# Tuning a Helical Minibinder Against a Bacteroidota Peptidase

A lone lysine reaches out from a helix into a binding site otherwise made of strand residues and a loop tyrosine. The site belongs to our target, a peptidase from Bacteroidota, whose sequence here may represent just one domain.

Target sequence: MKITIGRIDKADFPKLILEDIDLKIDSGAYTSSIHCSDIEEITIDNESFIKFTLLDPEHPFYNNKEFTSKNYTSKIVKSSNGISEKRFMIQTEITIFNTTFPIYLTLSERKDMKFPILLGRKFLNKKFLIDTSKTNLSYKLKYTNK

The starting design, a 76-residue minibinder: NEERLARAKAQYAYYNKKQSVVFKLMMSYKRKVEAGPTPELIAAFRKADAEVDRLSRILNPLEEEILELEVIIAAQ

Co-folded model of the target and the binder:
């Protein structure tokens, strides 16, 4: 039985130290994304790492914390104007509807101050039914039991 | 399923490295086309761009398989 998810919500990313961060459903996108700044691939002792800061300084959730992750991949994507670009993707966890799921997030420098997280079809498929008339269903559930 | 996951990750790493090399070549041709387009440079760019796209069609299913297997193994 699939869970119903609205067009926007709030969720937790425990390994990124984010709680109740705004997200939007983007069924037009295959992969999910998170807004980042200062994305840099670095090499230490022949091991590759991705360095990134979540959000921009103007965002209310900005914490100026730099993350370094070994567990990442790079991927070539084609933007809507047909231009190919290299993007980085991390594997992490999302907690939504009181359930923790694995998720891949593309690190994106595209600014969206209102919805720093976009959930794509790769994460949504086979788990959720989308009801665009609803909002914050997971957020309401999280705080109903507290 | 752990053996399948290891094979899928190895295949992904192989094709992802190939795509990164072709992407760098494609970007080099793109810069040259922007500086002075010729039919030969445009064709070289298009060939590299098409190969990047071809490799994405290999990589995308592998990525899905890896995610599915990781979910299965985590549930065990």
């Amino acid at each position: 039985m699939k869970i119903t998810i609205g067009r926007i919500d709030k969720a937790d990313f425990p390994k990124l130290i984010l709680e109740d961060i705004d997200l939007k459903i983007d069924s037009g996108a295959y992969t999910s994304s998170i807004h980042c700044s200062d994305i840099e691939e670095i090499t230490i002792d022949n091991e590759s790492f991705i360095k990134f800061t979540l959000l921009d300084p103007e965002h209310p959730f900005y914490n100026n914390k730099e993350f370094t992750s070994k567990n990442y991949t790079s991927k070539i994507v084609k933007s809507s104007n047909g231009i190919s670009e290299k993007r980085f993707m991390i594997q992490t966890e999302i907690t939504i509807f009181n359930t923790t799921f694995p998720i891949y997030l593309t690190l994106s420098e595209r600014k969206d101050m209102k919805f720093p997280i976009l959930l794509g079809r790769k994460f949504l498929n086979k788990k959720f039914l989308i009801d665009t008339s609803k909002t914050n269903l997971s957020y309401k559930l999280k705080y109903t039991n507290k | 399923n752990e053996e399948r996951l290891a094979r899928a990750k190895a295949q992904y790493a192989y094709y992802n490295k190939k795509q990164s090399v072709v992407f760098k070549l494609m970007m080099s041709y793109k810069r040259k086309v922007e500086a002075g387009p010729t039919p030969e440079l445009i064709a070289a760019f298009r060939k590299a761009d098409a190969e990047v796209d071809r490799l994405s069609r290999i990589l995308n299913p592998l990525e899905e398989e890896i995610l599915e297997l990781e979910v299965i193994i985590a549930a065990q």

Every structure described here is a computed model of the complex, and every outcome is predicted from such models rather than measured.

The binder meets the target with two helices. The first lies against target residues Ser74, Ile76 and Ser84 through Lys86. The second presents acidic side chains to the target's Lys75, Lys78 and the helical lysine, Lys122, and also reaches Tyr30 and Tyr104. Each round applies mutations to the current lead, meaning the best design so far. Mutations always refer to the binder.

## Round 1: Glu63Arg

Q: Glu63, on the binder's second helix, forms salt bridges with target Lys75 and Lys122 and also rests against the latter. What does Glu63Arg do?

A: The variant is predicted to bind worse, so the starting design remains the current lead. The model cannot place the variant with confidence, which leaves no new contacts to inspect. A likely explanation is that a positive side chain between lysines turns attraction into repulsion.

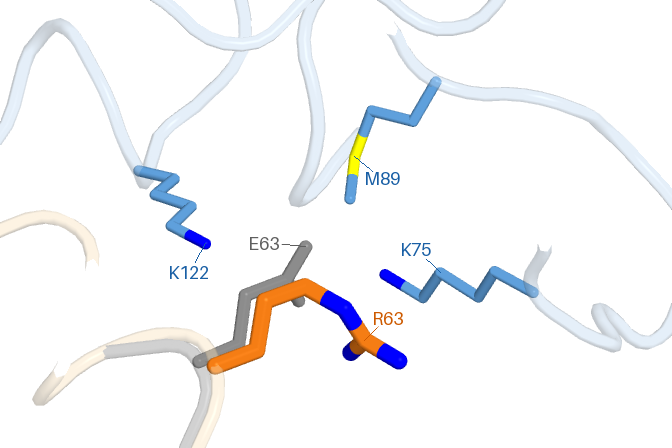
Glu63Arg is overlaid on the earlier design's pose near target Lys75, Met89 and Lys122, with the old side chain gray, the new one orange and target residues blue. Here and below, any dashes link polar atoms that lie close in one sampled model; the discussion ignores those that don't recur across predictions.

## Round 2: Glu70Tyr

Q: Farther along the second helix, Glu70 hydrogen-bonds to target Tyr104. How does the design fare with Glu70Tyr, which trades an acid for an aromatic ring?

A: It comes out behind in the prediction and is set aside. No reliable binding geometry emerges. The rigid, bulky ring may fit this end of the interface less easily than a slender polar side chain.

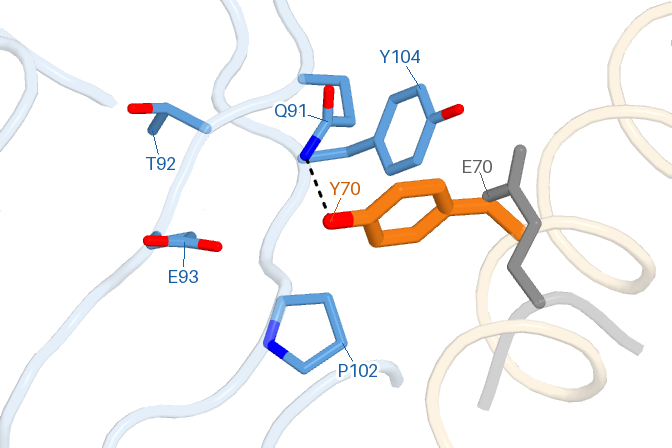
Glu70Tyr is shown with target Gln91, Thr92, Glu93, Pro102 and Tyr104.

## Round 3: Phe23Asp/Asn60Asp

Q: Phe23, on the first helix, lies across target Ile76, Ser84, Glu85 and Lys86, while Asn60, on the second, only grazes target Lys75. What follows from Phe23Asp/Asn60Asp?

A: This design is expected to be a weaker binder, and neither mutation is kept. Its placement on the target is uncertain. Replacing a broad hydrophobic ring with a small charged group plausibly costs packing, although a paired change cannot tell us which mutation is responsible.

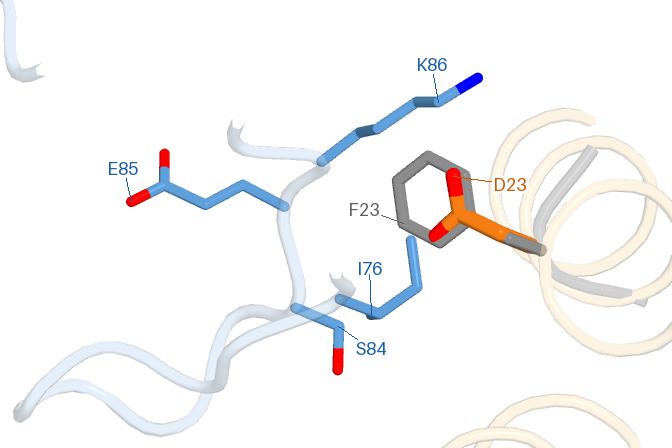
Phe23Asp is laid onto the earlier design's pose beside target Ile76, Ser84, Glu85 and Lys86.

## Round 4: Asn16Asp/Glu63Arg

Q: Asn16, on the first helix, hydrogen-bonds to the backbone of target Ser74, and Glu63 pairs with target Lys75 and Lys122. Where does Asn16Asp/Glu63Arg land?

A: It is inferior by the score, leaving the current lead unchanged. The modelled complex is too uncertain to interpret. Glu63Arg is unfavorable alone and could account for the result, so we learn little about aspartate at position 16.

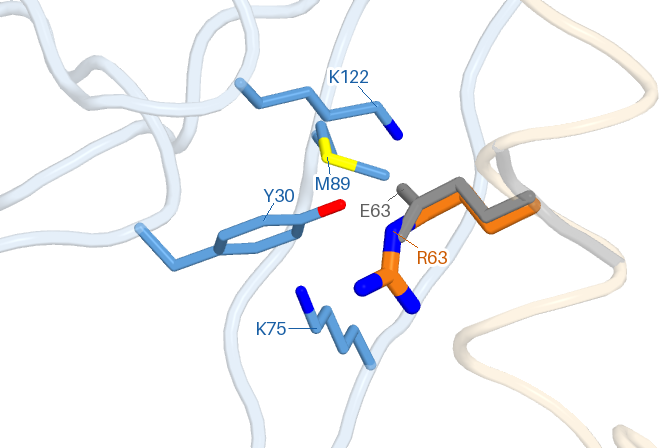
Glu63Arg is superimposed on the earlier design's pose with target Tyr30, Lys75, Met89 and Lys122.

## Round 5: Glu63Ala/Glu70Met

Q: Glu63Ala/Glu70Met makes two second-helix acids nonpolar, one that bridges target Lys75 and Lys122 and one that hydrogen-bonds to target Tyr104. How does the prediction respond?

A: The pair is predicted to bind worse and is dropped. Again, no dependable arrangement is found. Alanine cannot form salt bridges, which suggests a cause, but the effect of methionine cannot be separated out.

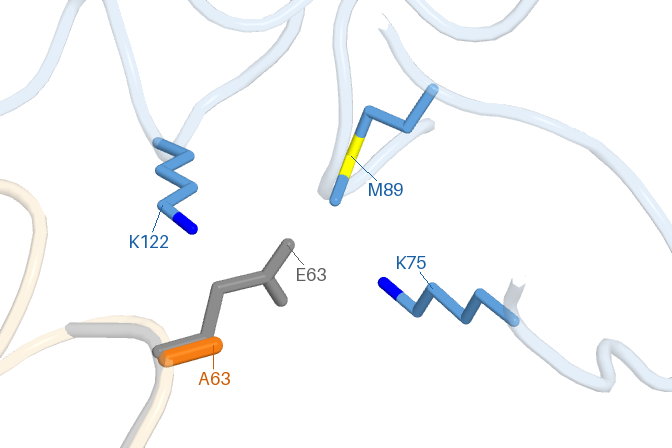
Glu63Ala is placed on the earlier design's pose near target Lys75, Met89 and Lys122.

## Round 6: Glu70Gln

Q: Glu70Gln replaces the acid that hydrogen-bonds to target Tyr104 with a neutral amide of nearly the same shape. What would you expect?

A: The variant is expected to be a far stronger binder and becomes the current lead. Gln70 hydrogen-bonds to target Gln91 instead of Tyr104. Elsewhere, binder Asn60 now packs against target Tyr30 and hydrogen-bonds to Lys75, while binder Glu63 gains contact with target Tyr104.

An amide can donate hydrogen bonds as well as accept them, and it is less costly to shield from water than a charged group. These properties may let the second helix settle more closely along its length.

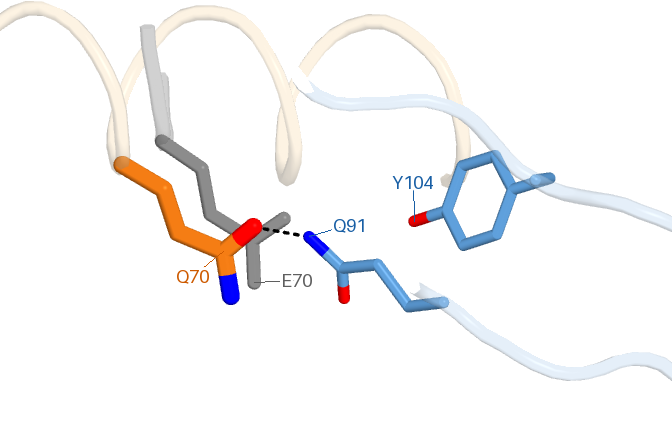
Glu70Gln appears with target Gln91 and Tyr104.

## Round 7: Leu67Ala

Q: In the current lead, Leu67 on the second helix nestles against target Gln91, Pro102 and Tyr104. What is the effect of Leu67Ala, which substitutes a small, helix-favoring residue?

A: The design comes out far behind in the prediction, so leucine stays. The model no longer settles on a trustworthy pose. Alanine's methyl group is probably too short to cover this patch, and a tendency to form helices would not replace the missing surface.

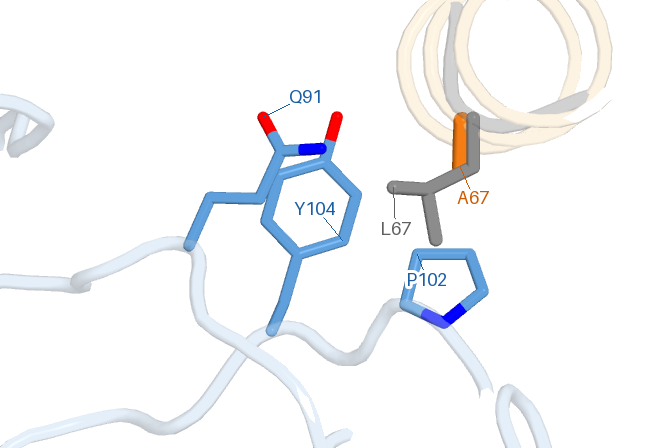
Leu67Ala is overlaid on the earlier design's pose against target Gln91, Pro102 and Tyr104.

## Round 8: Asn60Asp/Glu64Asp

Q: Asn60 touches target Tyr30 and hydrogen-bonds to Lys75. One helical turn away, binder Glu64 hydrogen-bonds to target Tyr30 and leans on Lys122. What happens with Asn60Asp/Glu64Asp?

A: This variant is predicted to bind better, and both mutations join Gln70 in the current lead. Asp60 stays against Tyr30, forms a salt bridge with Lys75 and makes a backbone hydrogen bond to Lys122. Asp64 gives up the Tyr30 bond and forms a salt bridge with Lys122.

Better charge pairing with the target's lysines is the likely benefit, though neither mutation can take sole credit. Asn60Asp also appears in the losing pair of round 3, a reminder that a pair's result is no verdict on each member.

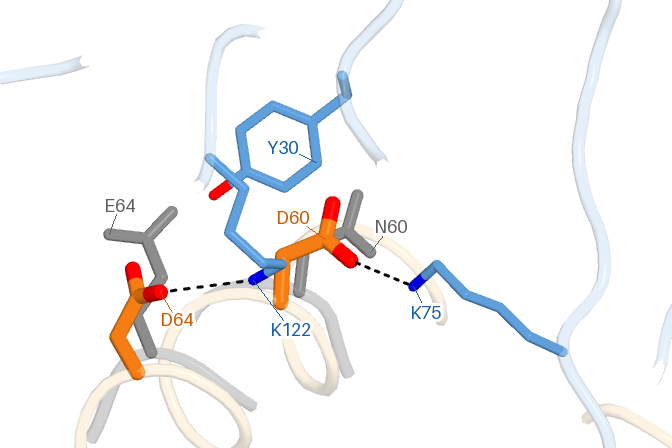
Asn60Asp/Glu64Asp is shown among target Tyr30, Lys75 and Lys122.

## Round 9: Ser20Leu/Leu67Met

Q: Ser20, on the first helix, has no lasting contact with the target, while Leu67 covers target Gln91, Pro102 and Tyr104. How does Ser20Leu/Leu67Met compare?

A: It is superior by the score, and both mutations are carried forward. Leu20 packs against target Ser74 and Ile76. Met67 retains leucine's partners and reaches target Ile103 too, and binder Asn16 gains a hydrogen bond to target Thr73. Leucine seems to fill unused space, while flexible methionine may follow the strand surface more closely. Either or both could explain the gain.

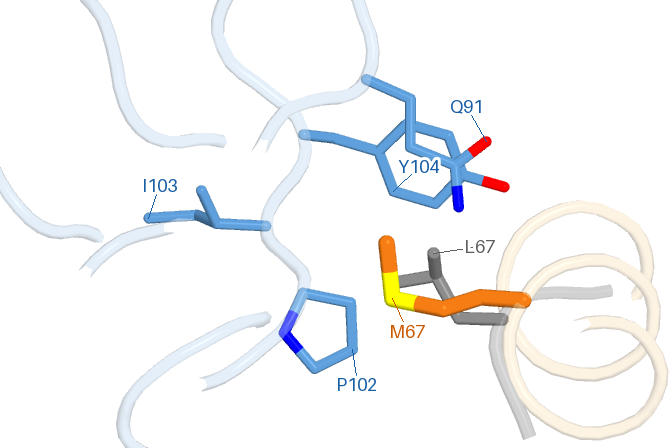
Leu67Met is drawn with target Gln91, Pro102, Ile103 and Tyr104.

## Round 10: Asn16Gln/Asp60Met

Q: Asn16 hydrogen-bonds to target Thr73 and the Ser74 backbone, and Asp60 engages target Tyr30, Lys75 and Lys122. What comes of Asn16Gln/Asp60Met?

A: The result is expected to be a much weaker binder and is not retained. Gln16 preserves the hydrogen bonds, but Met60 keeps only the Tyr30 contact. Binder Tyr12, Leu20 and Glu63 lose their packing against target Thr73, Ser74 and Met89, respectively, although binder Met26 gains contact with target Ser84. Losing the charge at position 60 is the likelier cause, but the longer glutamine could also shift the binder.

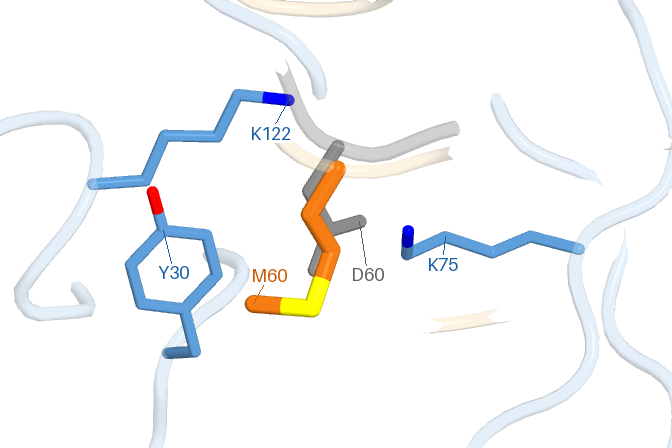
Asp60Met is seen beside target Tyr30, Lys75 and Lys122.

## Round 11: Leu20Thr/Asp60Val

Q: Leu20 rests on target Ser74 and Ile76, and Asp60 sits among target Tyr30, Lys75 and Lys122. Which way does Leu20Thr/Asp60Val move the prediction?

A: The variant is predicted to bind far worse, and the current lead holds. With no convincing pose, we can only reason from chemistry. Threonine offers less hydrophobic reach, valine cannot pair with lysine, and both branch close to the backbone, which helices tend to disfavor.

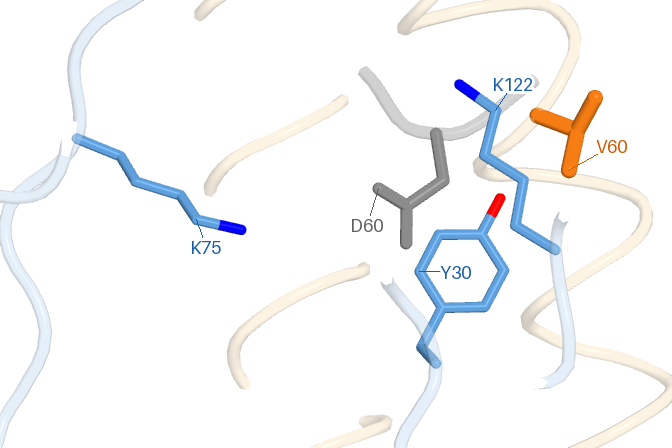
Asp60Val is pictured with target Tyr30, Lys75 and Lys122.

## Round 12: Met67Trp

Q: Met67 spans target Gln91, Pro102, Ile103 and Tyr104. What does Met67Trp achieve with its larger hydrophobic surface?

A: It is far inferior by the score, so methionine remains. Trp67 touches only Pro102 and Tyr104. The hydrogen bonds from binder Asn16 to target Thr73 and from binder Asp60 to target Lys122 also disappear. The rigid ring probably fits poorly and nudges the whole binder. Together with round 7, this suggests that the patch suits a side chain of intermediate size.

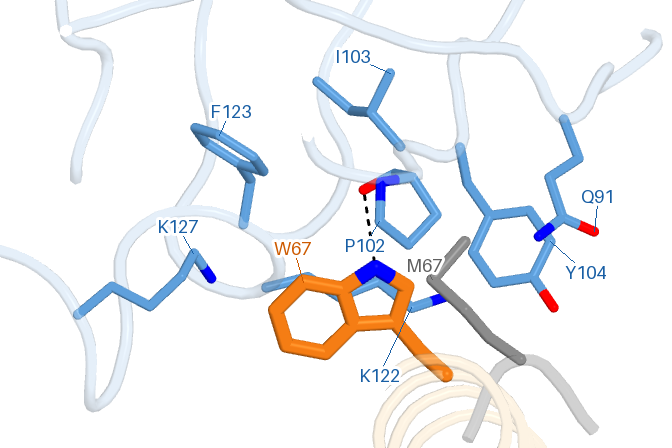
Met67Trp is shown with target Gln91, Pro102, Ile103, Tyr104, Lys122, Phe123 and Lys127.

## Round 13: Glu63Ala/Met67Leu

Q: Glu63 now bridges target Lys75 and Lys122, packs against Met89, Tyr104 and Lys122, and makes a backbone hydrogen bond to Tyr104. Binder Met67 covers target Gln91 and Pro102 through Tyr104. How does Glu63Ala/Met67Leu fare?

A: It comes out far behind in the prediction and is discarded. Ala63 retains only the Tyr104 contacts, and Leu67 does not reach Ile103. The same hydrogen bonds vanish as in round 12. Because leucine serves at position 67 in earlier leads, the missing glutamate is the stronger suspect, though this pair cannot establish that.

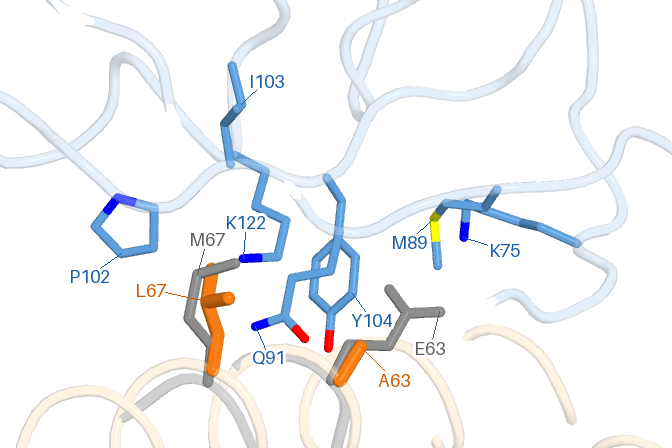
Glu63Ala/Met67Leu appears with target Lys75, Met89, Gln91, Pro102, Ile103, Tyr104 and Lys122.

## Round 14: Gln19His/Asp53Asn

Q: Gln19, on the first helix, touches target Ile76, and Asp53, on the second, forms a salt bridge with target Lys78. What is your guess for Gln19His/Asp53Asn?

A: The design is predicted to bind worse, and neither mutation is adopted. His19 still touches Ile76, while Asn53 holds Lys78 through a hydrogen bond alone. Binder Asp49 loses its own salt bridge to Lys78, and binder Phe23 and Val52 lose contact with target Lys86 and Ile76, respectively. Binder Asp60 gains a hydrogen bond to target Tyr30 and a salt bridge to Lys122, but the loosening around Lys78 apparently outweighs them.

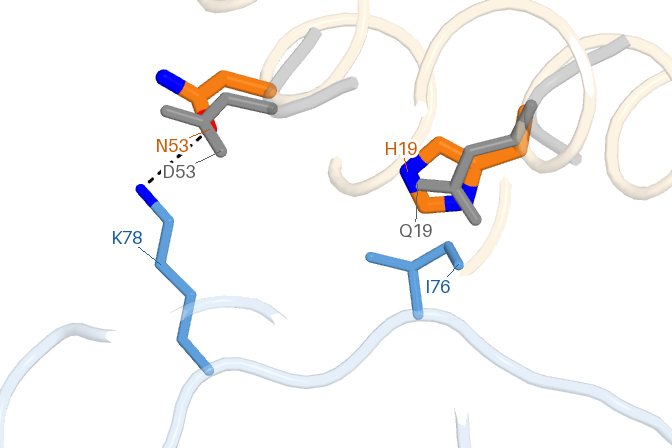
Gln19His/Asp53Asn is drawn beside target Ile76 and Lys78.

## Round 15: Glu63Arg

Q: Glu63 still pairs with target Lys75 and Lys122, now with binder Asp60 and Asp64 sharing those lysines. What does Glu63Arg do in this setting?

A: The variant is expected to be a far weaker binder, so glutamate stays. Arg63 packs against target Lys75, Met89 and Tyr104 and hydrogen-bonds to the Ser74 backbone, but it brings positive charge close to Lys75. Binder Asn16 loses its hydrogen bonds to target Thr73 and Ser74, and binder Leu20 also leaves Ser74. Binder Tyr12 gains a hydrogen bond to Thr73, and binder Val71 meets target Pro102. These additions seem unable to offset the lost salt bridges and likely repulsion.

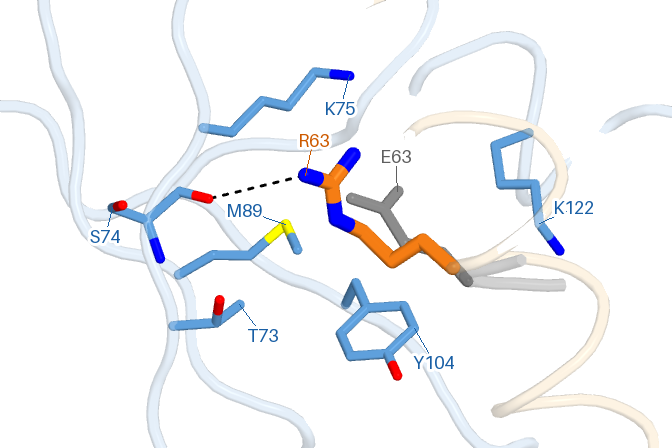
Glu63Arg is shown among target Thr73, Ser74, Lys75, Met89, Tyr104 and Lys122.

## Round 16: Glu63Ala

Q: Glu63Ala trims away the side chain that bridges target Lys75 and Lys122 and rests on Met89 and Tyr104, without adding positive charge. How does it do on its own?

A: It is far inferior by the score, and the current lead stands. The model gives no firm placement for the binder. Since alanine cannot repel the lysines, the result suggests that glutamate's own charge pairing and packing matter.

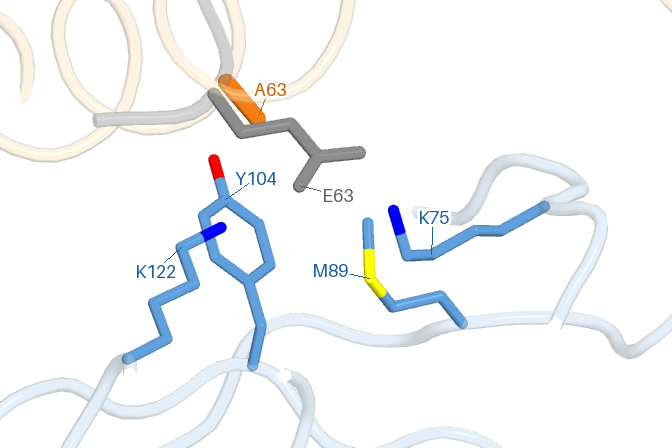
Glu63Ala is pictured with target Lys75, Met89, Tyr104 and Lys122.

## What this target wants from a binder

The best design overall comes from round 9 and carries Ser20Leu/Asn60Asp/Glu64Asp/Leu67Met/Glu70Gln. It is predicted to bind far better than the start, and its interface is modelled with confidence.

Final sequence: NEERLARAKAQYAYYNKKQLVVFKLMMSYKRKVEAGPTPELIAAFRKADAEVDRLSRILDPLEDEIMELQVIIAAQ

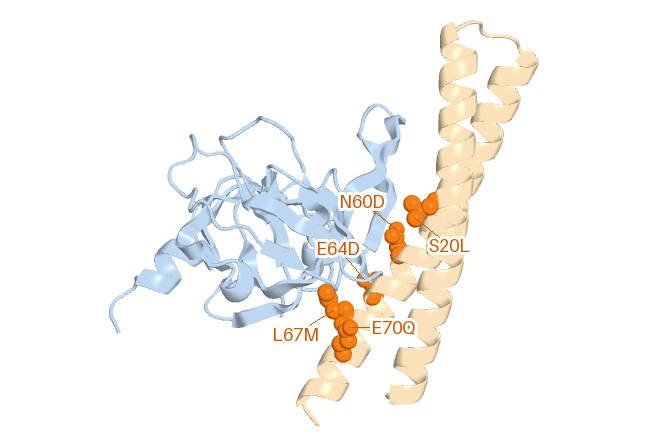
The whole final complex shows the target in pale blue and the binder in pale orange, with side chains that differ from the start as orange spheres.

The predictions favor acids on the second helix facing the target's lysines. Binder Glu63, between target Lys75 and Lys122, has the clearest support. Binder Asp60 and Asp64 are favored as a pair around the same lysines, while Asp49 and Asp53 engage target Lys78.

Beside these charges, the predictions favor a medium-sized hydrophobic residue at binder position 67, methionine in the best design, against target Pro102 through Tyr104. At position 70 they prefer neutral glutamine, which bonds to target Gln91. On the first helix, Leu20 and Phe23 supply hydrophobic cover for target Ile76, and Asn16 bonds to target Thr73 and Ser74, though these positions are tested only in paired mutations.

The predictions argue against removing or reversing the charge at position 63, very small or very bulky residues at 67, and tyrosine at 70. With less certainty about individual causes, they also disfavor nonpolar residues at 60, neutralizing position 53, and small polar replacements at 20 and 23.